A minibinder against a bacterial S4 domain protein

The target is a bacterial RNA-binding S4 domain-containing protein, with the sequence: METIKLRETDEFIKLGQALKAAGLVESGVEAKEVIQDGMVTVNGEVDTRRGRKLYPGDTASFDGQEIKIEK

The starting design is a 91-residue minibinder: PSKEEIYEAAAKIFIEENRALIDALVEELEGVEEYDDDYVFNILLARAEKFYEENPELARGIPEDDFANKIANLAGDVFARDLRERKAALQ

Co-folded model of the target and the binder:
């Protein structure tokens, strides 16, 4: 499980940015492709929105790897 | 109307109203071999969120996040097509 700690000034991170920041994808283009293809879940449900806002406590999952968002 | 019909109708209006923004993005990036795709998407998403606030009737009850994400993606497809065509023409 990877953890993304939000900066004090950030209320959330977008799903595509989170995948890239956690190293689950290599680029924004890859993030877009896997999200739009329905390969990513947020809190256990498929989410195809690249700009989905992830708040503290949210989890995203791709390719058997999970990301947790923390303050 | 179906969600797809709602999105298609709204995307046409969004793209028409924001043609200058899309064209400016294409012109900015036509000389760049590699650009951050998140840069373009986030600009279009922010504009799509404002478009929702200005035109809530066009969303026909679709939640803002679903609507704005879909509109930004459709506009991003137009941007990507226009960029490819511009780069090919500059060759």
């Amino acid at each position: 499980m990877e953890t993304i700690k939000l900066r004090e000034t950030d209320e959330f991170i977008k799903l595509g940015q989170a995948l890239k920041a956690a190293g689950l994808v290599e680029s924004g283009v890859e993030a877009k492709e896997v999200i739009q293809d329905g390969m990513v879940t947020v809190n256990g449900e498929v989410d195809t929105r690249r700009g989905r806002k992830l708040y503290p406590g949210d989890t995203a999952s791709f390719d058997g790897q999970e990301i947790k968002i923390e303050k | 109307p179906s969600k797809e019909e709602i999105y298609e109708a709204a995307a046409k209006i969004f793209i028409e109203e924001n043609r200058a923004l899309i064209d400016a993005l294409v012109e900015e990036l036509e000389g760049v071999e590699e650009y951050d795709d998140d840069y373009v998407f986030n600009i279009l998403l922010a504009r799509a969120e404002k478009f929702y606030e200005e035109n809530p009737e066009l969303a026909r009850g679709i939640p803002e996040d679903d609507f704005a994400n879909k509109i930004a993606n459709l506009a991003g497809d137009v941007f990507a097509r226009d960029l490819r065509e511009r780069k090919a023409a500059l060759q």

The site is rich in positive charge. The target's loops supply Lys14 and the stretch Arg49, Arg50, Gly51, Arg52 and Lys53, while its helices add Lys20, Val29, Lys32 and Gln36, among others. All structures and binding changes described here are computed, not measured.

The binder starts with Asp36, in a loop, paired with target Lys20. On its second helix, Asp37 and Asp38 form salt bridges, Phe41 and Leu45 provide packing, and Asn42 hydrogen-bonds to target Lys14. On its third helix, Asp65, Asp66 and Asn69 gather around target Arg49.

The Leu45Phe variant is predicted to engage the target more strongly than the starting design does. On the second helix, the ring rests against target Lys14 as the leucine did, and binder Glu49 gains a salt bridge to target Lys53. An aromatic face may cover the lysine's hydrocarbon stem better than a branched side chain. This variant becomes the current lead.

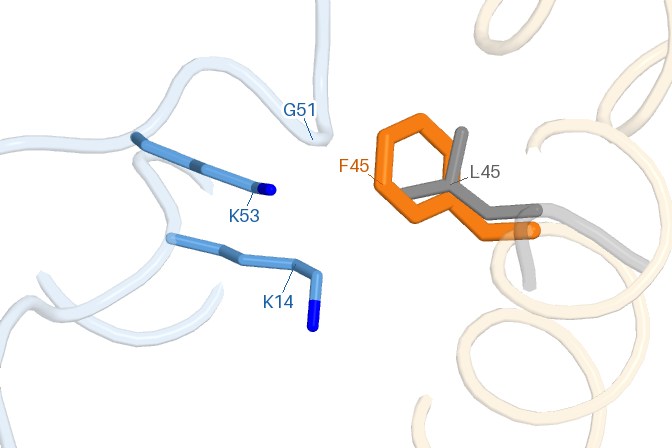
Leu45Phe, with the old side chain in gray, the new one in orange, and target Lys14, Gly51 and Lys53 in blue. Each close-up shows one of several predicted models, with close polar atoms joined by dashes; the discussion ignores those that don't recur across predictions.

Asn73Gln, on the third helix, moves predicted binding upward. The asparagine only grazes target Gln36, whereas glutamine, one methylene longer, settles against it. The added reach apparently outweighs two losses: a hydrogen bond from binder Asn69 to the backbone of target Arg50, and a salt bridge from binder Asp77 to target Lys32. The mutation is kept.

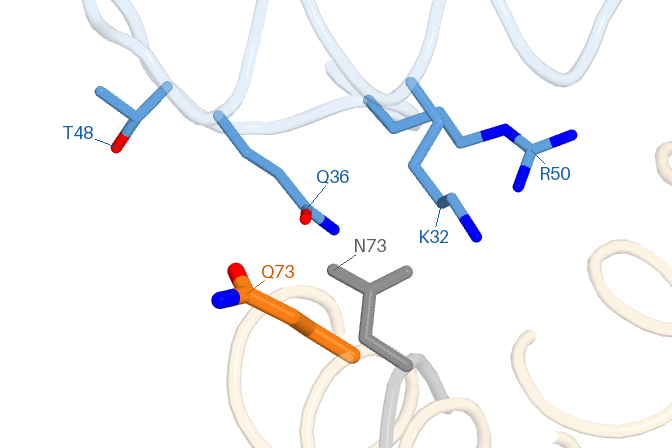
Asn73Gln with target Lys32, Gln36, Thr48 and Arg50.

For Asp65Tyr, modelled binding is far lower than for the current lead. The aspartate, on the third helix, only brushes target Arg49 and Lys53, yet the tyrosine variant cannot be reliably placed on the target. Such light contacts do not explain so large a loss, though a bulky neutral ring may suit these basic surroundings poorly. Asp65 stays.

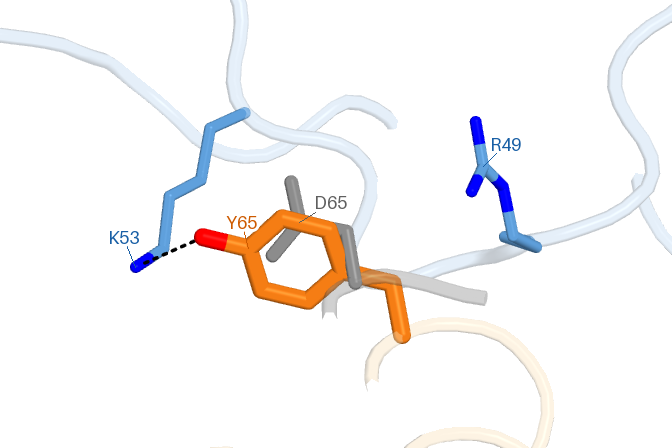
Asp65Tyr with target Arg49 and Lys53.

With Asp37Leu, the computed result is a large loss relative to the current lead. Binder Asp37 lies against target Val29 and forms a salt bridge with target Arg50. Leucine could in principle suit the valine, but it cannot pair with the arginine, which may be why no dependable complex emerges. The mutation is dropped.

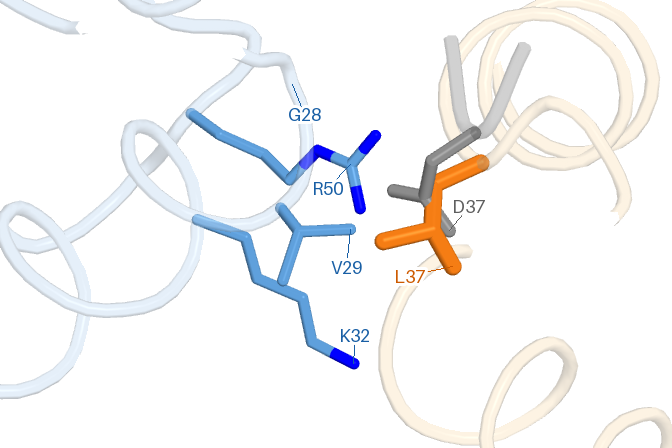
Asp37Leu with target Gly28, Val29, Lys32 and Arg50.

The Phe41Trp variant is predicted to hold the target less strongly than the current lead does. From the second helix, phenylalanine covers target Arg50 and Gly51. Tryptophan keeps only the arginine contact, although binder Asn69 regains its hydrogen bond to that residue's backbone. Glycine leaves the main chain open to a flat ring, and the larger indole probably fits this patch less closely. Phe41 is retained.

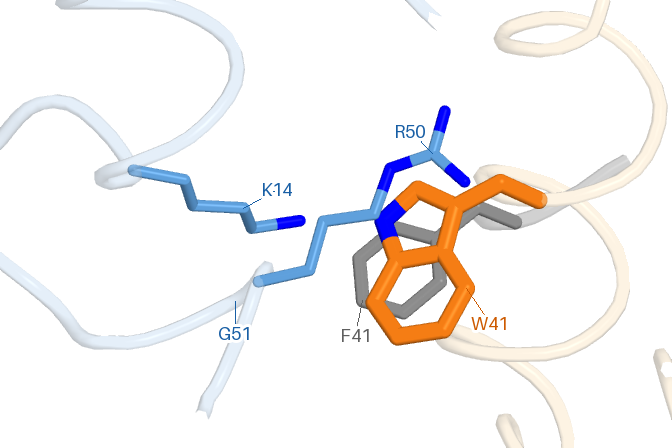
Phe41Trp with target Lys14, Arg50 and Gly51.

Asp37Tyr sends predicted binding sharply downward and is discarded. The carboxylate that pairs with target Arg50 gives way to a large neutral ring, and the binder finds no convincing position. A phenolic hydroxyl seems a poor substitute for a charge here.

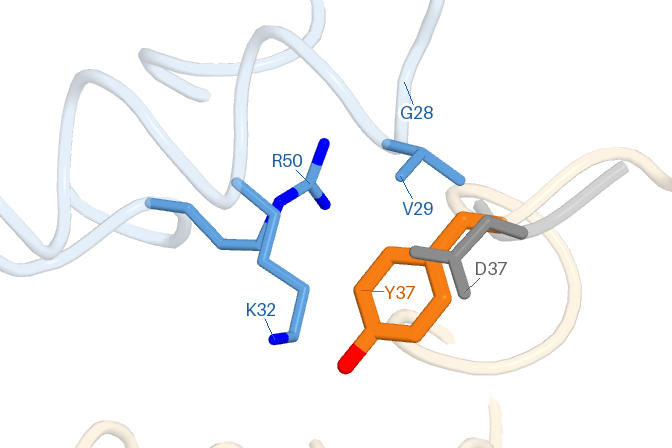
Asp37Tyr with target Gly28, Val29, Lys32 and Arg50.

For Asn69Phe, computed binding is much lower, and the current lead stands. Asn69, on the binder's third helix, nestles against target Arg49 and Gly51 and hydrogen-bonds to the glycine's backbone. The phenylalanine variant has no trustworthy bound arrangement, plausibly because the ring cannot make that bond and needs more room.

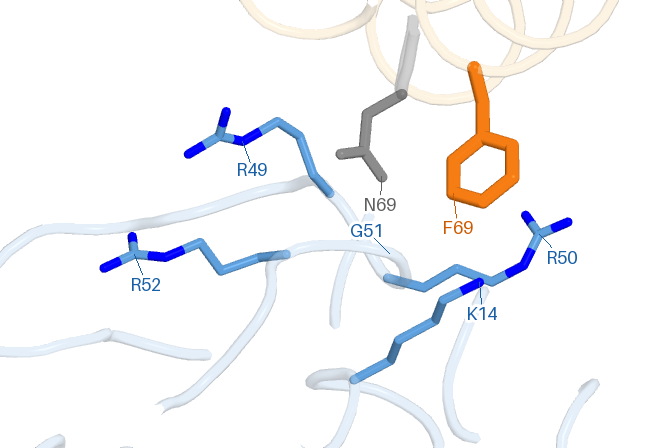
Asn69Phe with target Lys14 and Arg49 through Arg52.

With Asp37Glu, the predicted result is a loss relative to the current lead, though a smaller one than with leucine or tyrosine. Glutamate preserves both the contact with target Val29 and the salt bridge to target Arg50, so the contacts alone do not account for the decline. Charge appears to matter most, with the shorter acid perhaps offering better geometry. Aspartate remains.

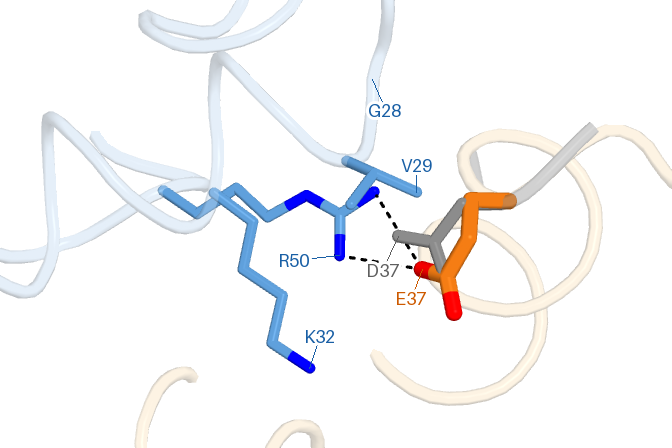
Asp37Glu with target Gly28, Val29, Lys32 and Arg50.

The Asn69Thr variant is expected to engage the target far less strongly than the current lead does, and is set aside. Threonine is small and polar, yet the placement of the binder again becomes uncertain. Excess bulk therefore cannot be the whole explanation at this position. The hydroxyl may fall short of the target Gly51 backbone, which the amide reaches.

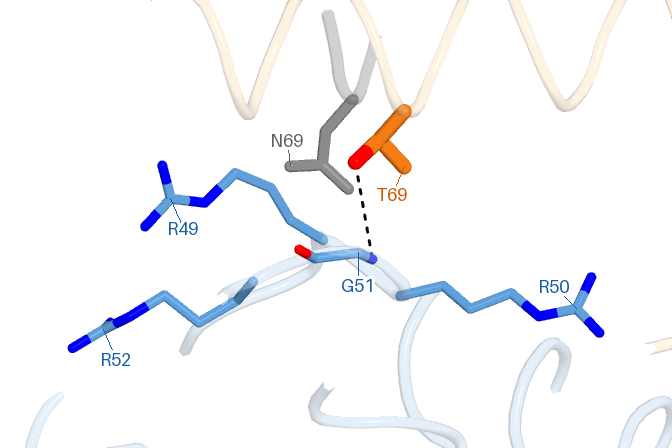
Asn69Thr with target Arg49, Arg50, Gly51 and Arg52.

Phe45Glu shifts modelled binding downward. In the current lead the ring lies across target Lys14 and Gly51, while the glutamate variant yields no well-defined complex. An acid beside a lysine looks attractive, but both leucine and phenylalanine make packing contacts here, suggesting that this position calls for nonpolar surface. Phe45 stays.

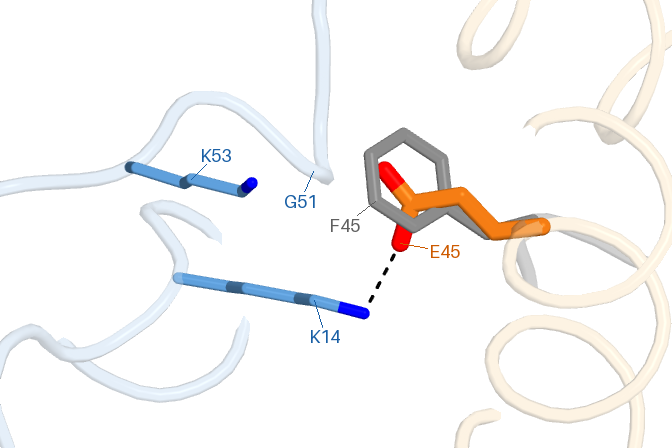
Phe45Glu with target Lys14, Gly51 and Lys53.

For Asp38Gln, predicted binding is far lower. From the second helix, Asp38 forms salt bridges with target Lys20 and Arg50, linking a helix and a loop of the site. A neutral amide can hydrogen-bond but cannot offset those charges, a likely reason that no reliable binding mode is found. The mutation is not kept.

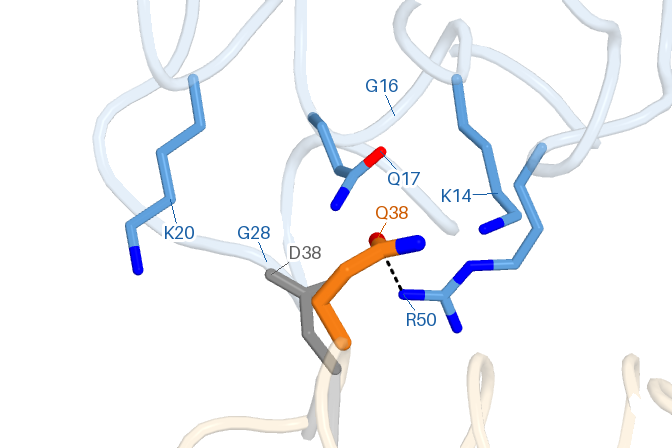
Asp38Gln among target residues including Lys14, Gln17, Lys20 and Arg50.

With Asn69Ser, the computed outcome is a large loss, leaving the current lead unchanged. Serine lacks threonine's branching but likewise leaves the complex unresolved. Together with phenylalanine, these results suggest that the length and amide group of asparagine specifically match the target backbone at Gly51.

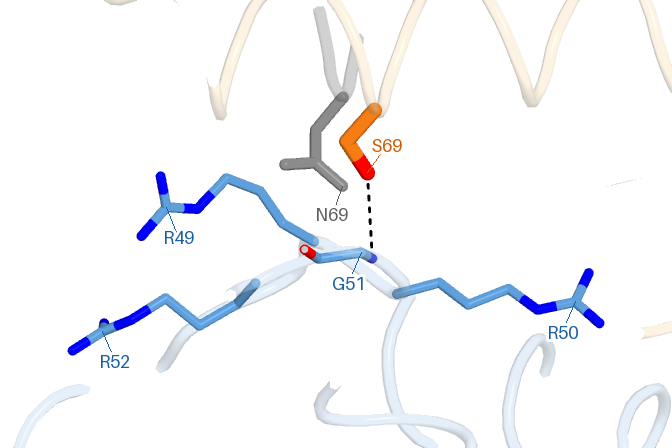
Asn69Ser with target Arg49, Arg50, Gly51 and Arg52.

The Asp65Leu variant is predicted to bind less strongly than the current lead. Leucine leans on target Arg49 and Arg52, where aspartate makes only glancing contact with the loop. Meanwhile binder Asn69 gains a hydrogen bond to the backbone of target Arg50 but loses its packing against target Gly51. The added nonpolar contact may not repay that shift and the missing charge, and the mutation is dropped.

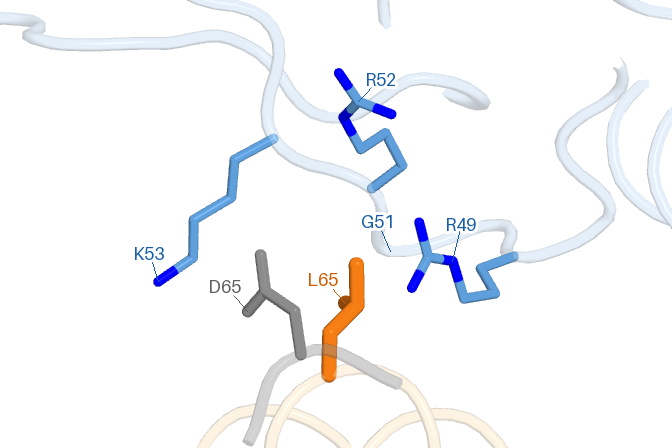
Asp65Leu with target Arg49, Gly51, Arg52 and Lys53.

Ala68Val sends predicted binding sharply upward. Neither residue at this third-helix position touches the target consistently, so the contacts offer no explanation. Valine might improve the binder's own packing and steady its neighbour Asn69, but this is conjecture. The variant becomes the current lead.

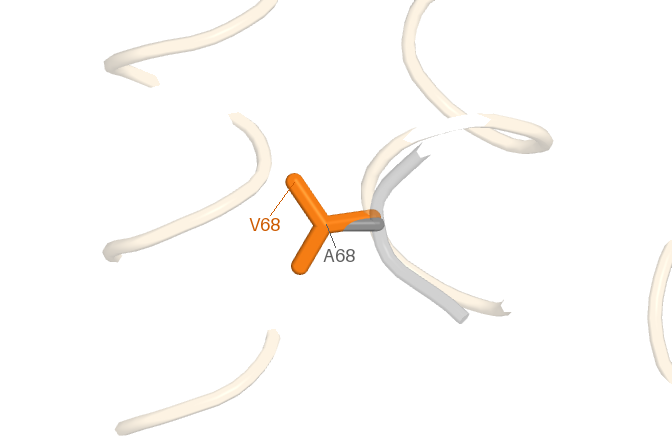
Ala68Val, with no target residue near enough to be drawn.

For Asp37Met, modelled binding is much lower than for the current lead, which keeps its aspartate. No secure placement is found for this variant. Methionine is flexible and could plausibly adapt to target Val29, so the result again points to the lost salt bridge with target Arg50.

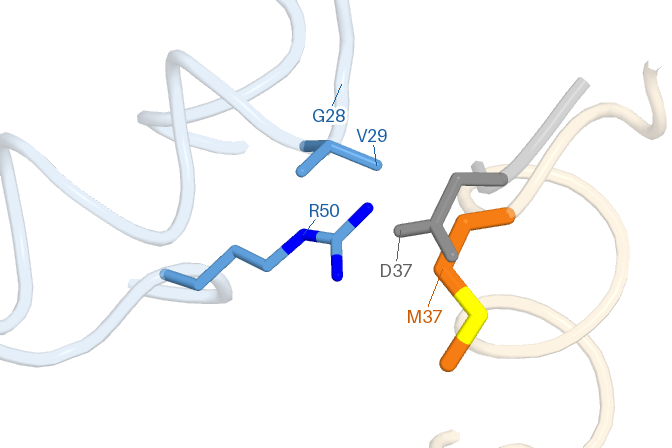
Asp37Met laid onto the earlier design's pose, with target Gly28, Val29 and Arg50.

With Asp65Glu/Asp77Glu, both on the third helix, the predicted result is a gain over the current lead. Where Asp65 only skims target Arg49, Glu65 lies against target Arg49 and Arg52 and hydrogen-bonds to the backbone of target Lys53. Binder position 77 has no lasting target contact before or after. Hydrogen bonds from binder Asn42 to target Lys14 and from binder Gln73 to target Gln36 are lost. Glu65 may help by adding reach while keeping the charge that leucine and tyrosine remove, but neither mutation is tested alone, so neither can take the credit. Both are carried forward.

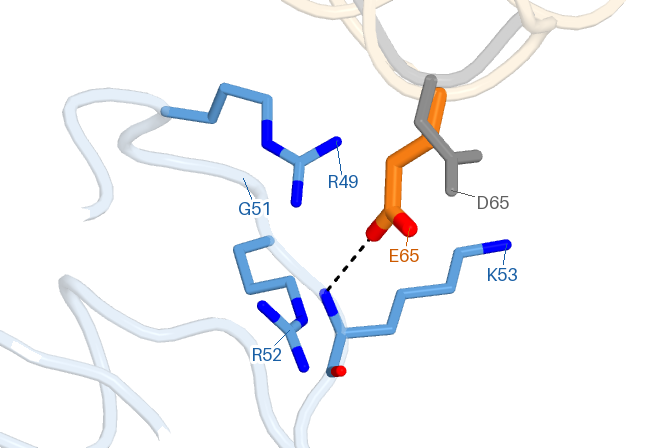
Asp65Glu with target Arg49, Gly51, Arg52 and Lys53.

The best design overall is Leu45Phe/Asp65Glu/Ala68Val/Asn73Gln/Asp77Glu. Its interface is modelled with confidence, and it is predicted to bind far better than the starting design. Its sequence is: PSKEEIYEAAAKIFIEENRALIDALVEELEGVEEYDDDYVFNILFARAEKFYEENPELARGIPEEDFVNKIAQLAGEVFARDLRERKAALQ

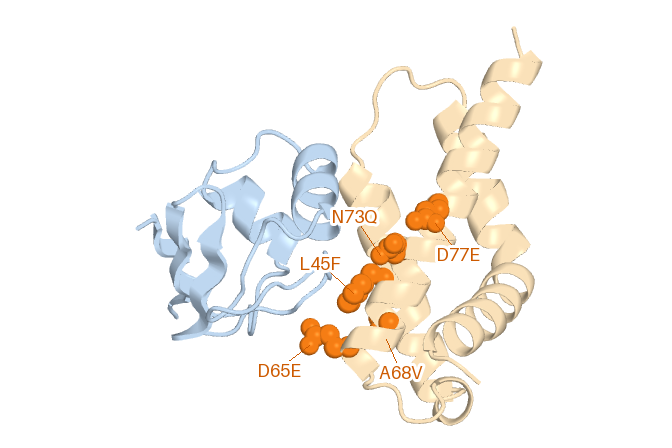
The final complex, with the target in pale blue, the binder in pale orange, and side chains that differ from the start as orange spheres.

Against this target, the predictions favor precisely placed acids alongside close aromatic packing. On the binder's second helix, Asp37 pairs with target Arg50, Asp38 with target Lys20 and Arg50, and Glu49 with target Lys53. Phenylalanine is the preferred side chain among those tried at 41 and 45, where the rings meet target Gly51 and lie against target Arg50 and Lys14 respectively.

On the third helix, the predictions favor asparagine at 69 for the backbone of target Gly51, glutamine at 73 to reach target Gln36, and valine at 68 despite its lack of steady contact. Binder Asp66 keeps its salt bridge to target Arg49, and glutamates at 65 and 77 are favored as a pair.

The changes to avoid, by the same predictions, are above all removing the charge at binder position 37 or 38, replacing Asn69, and placing tyrosine at 65. Smaller penalties come from lengthening the acid at 37, enlarging the ring at 41, putting leucine at 65, or trading the ring at 45 for an acid, however basic the surrounding site.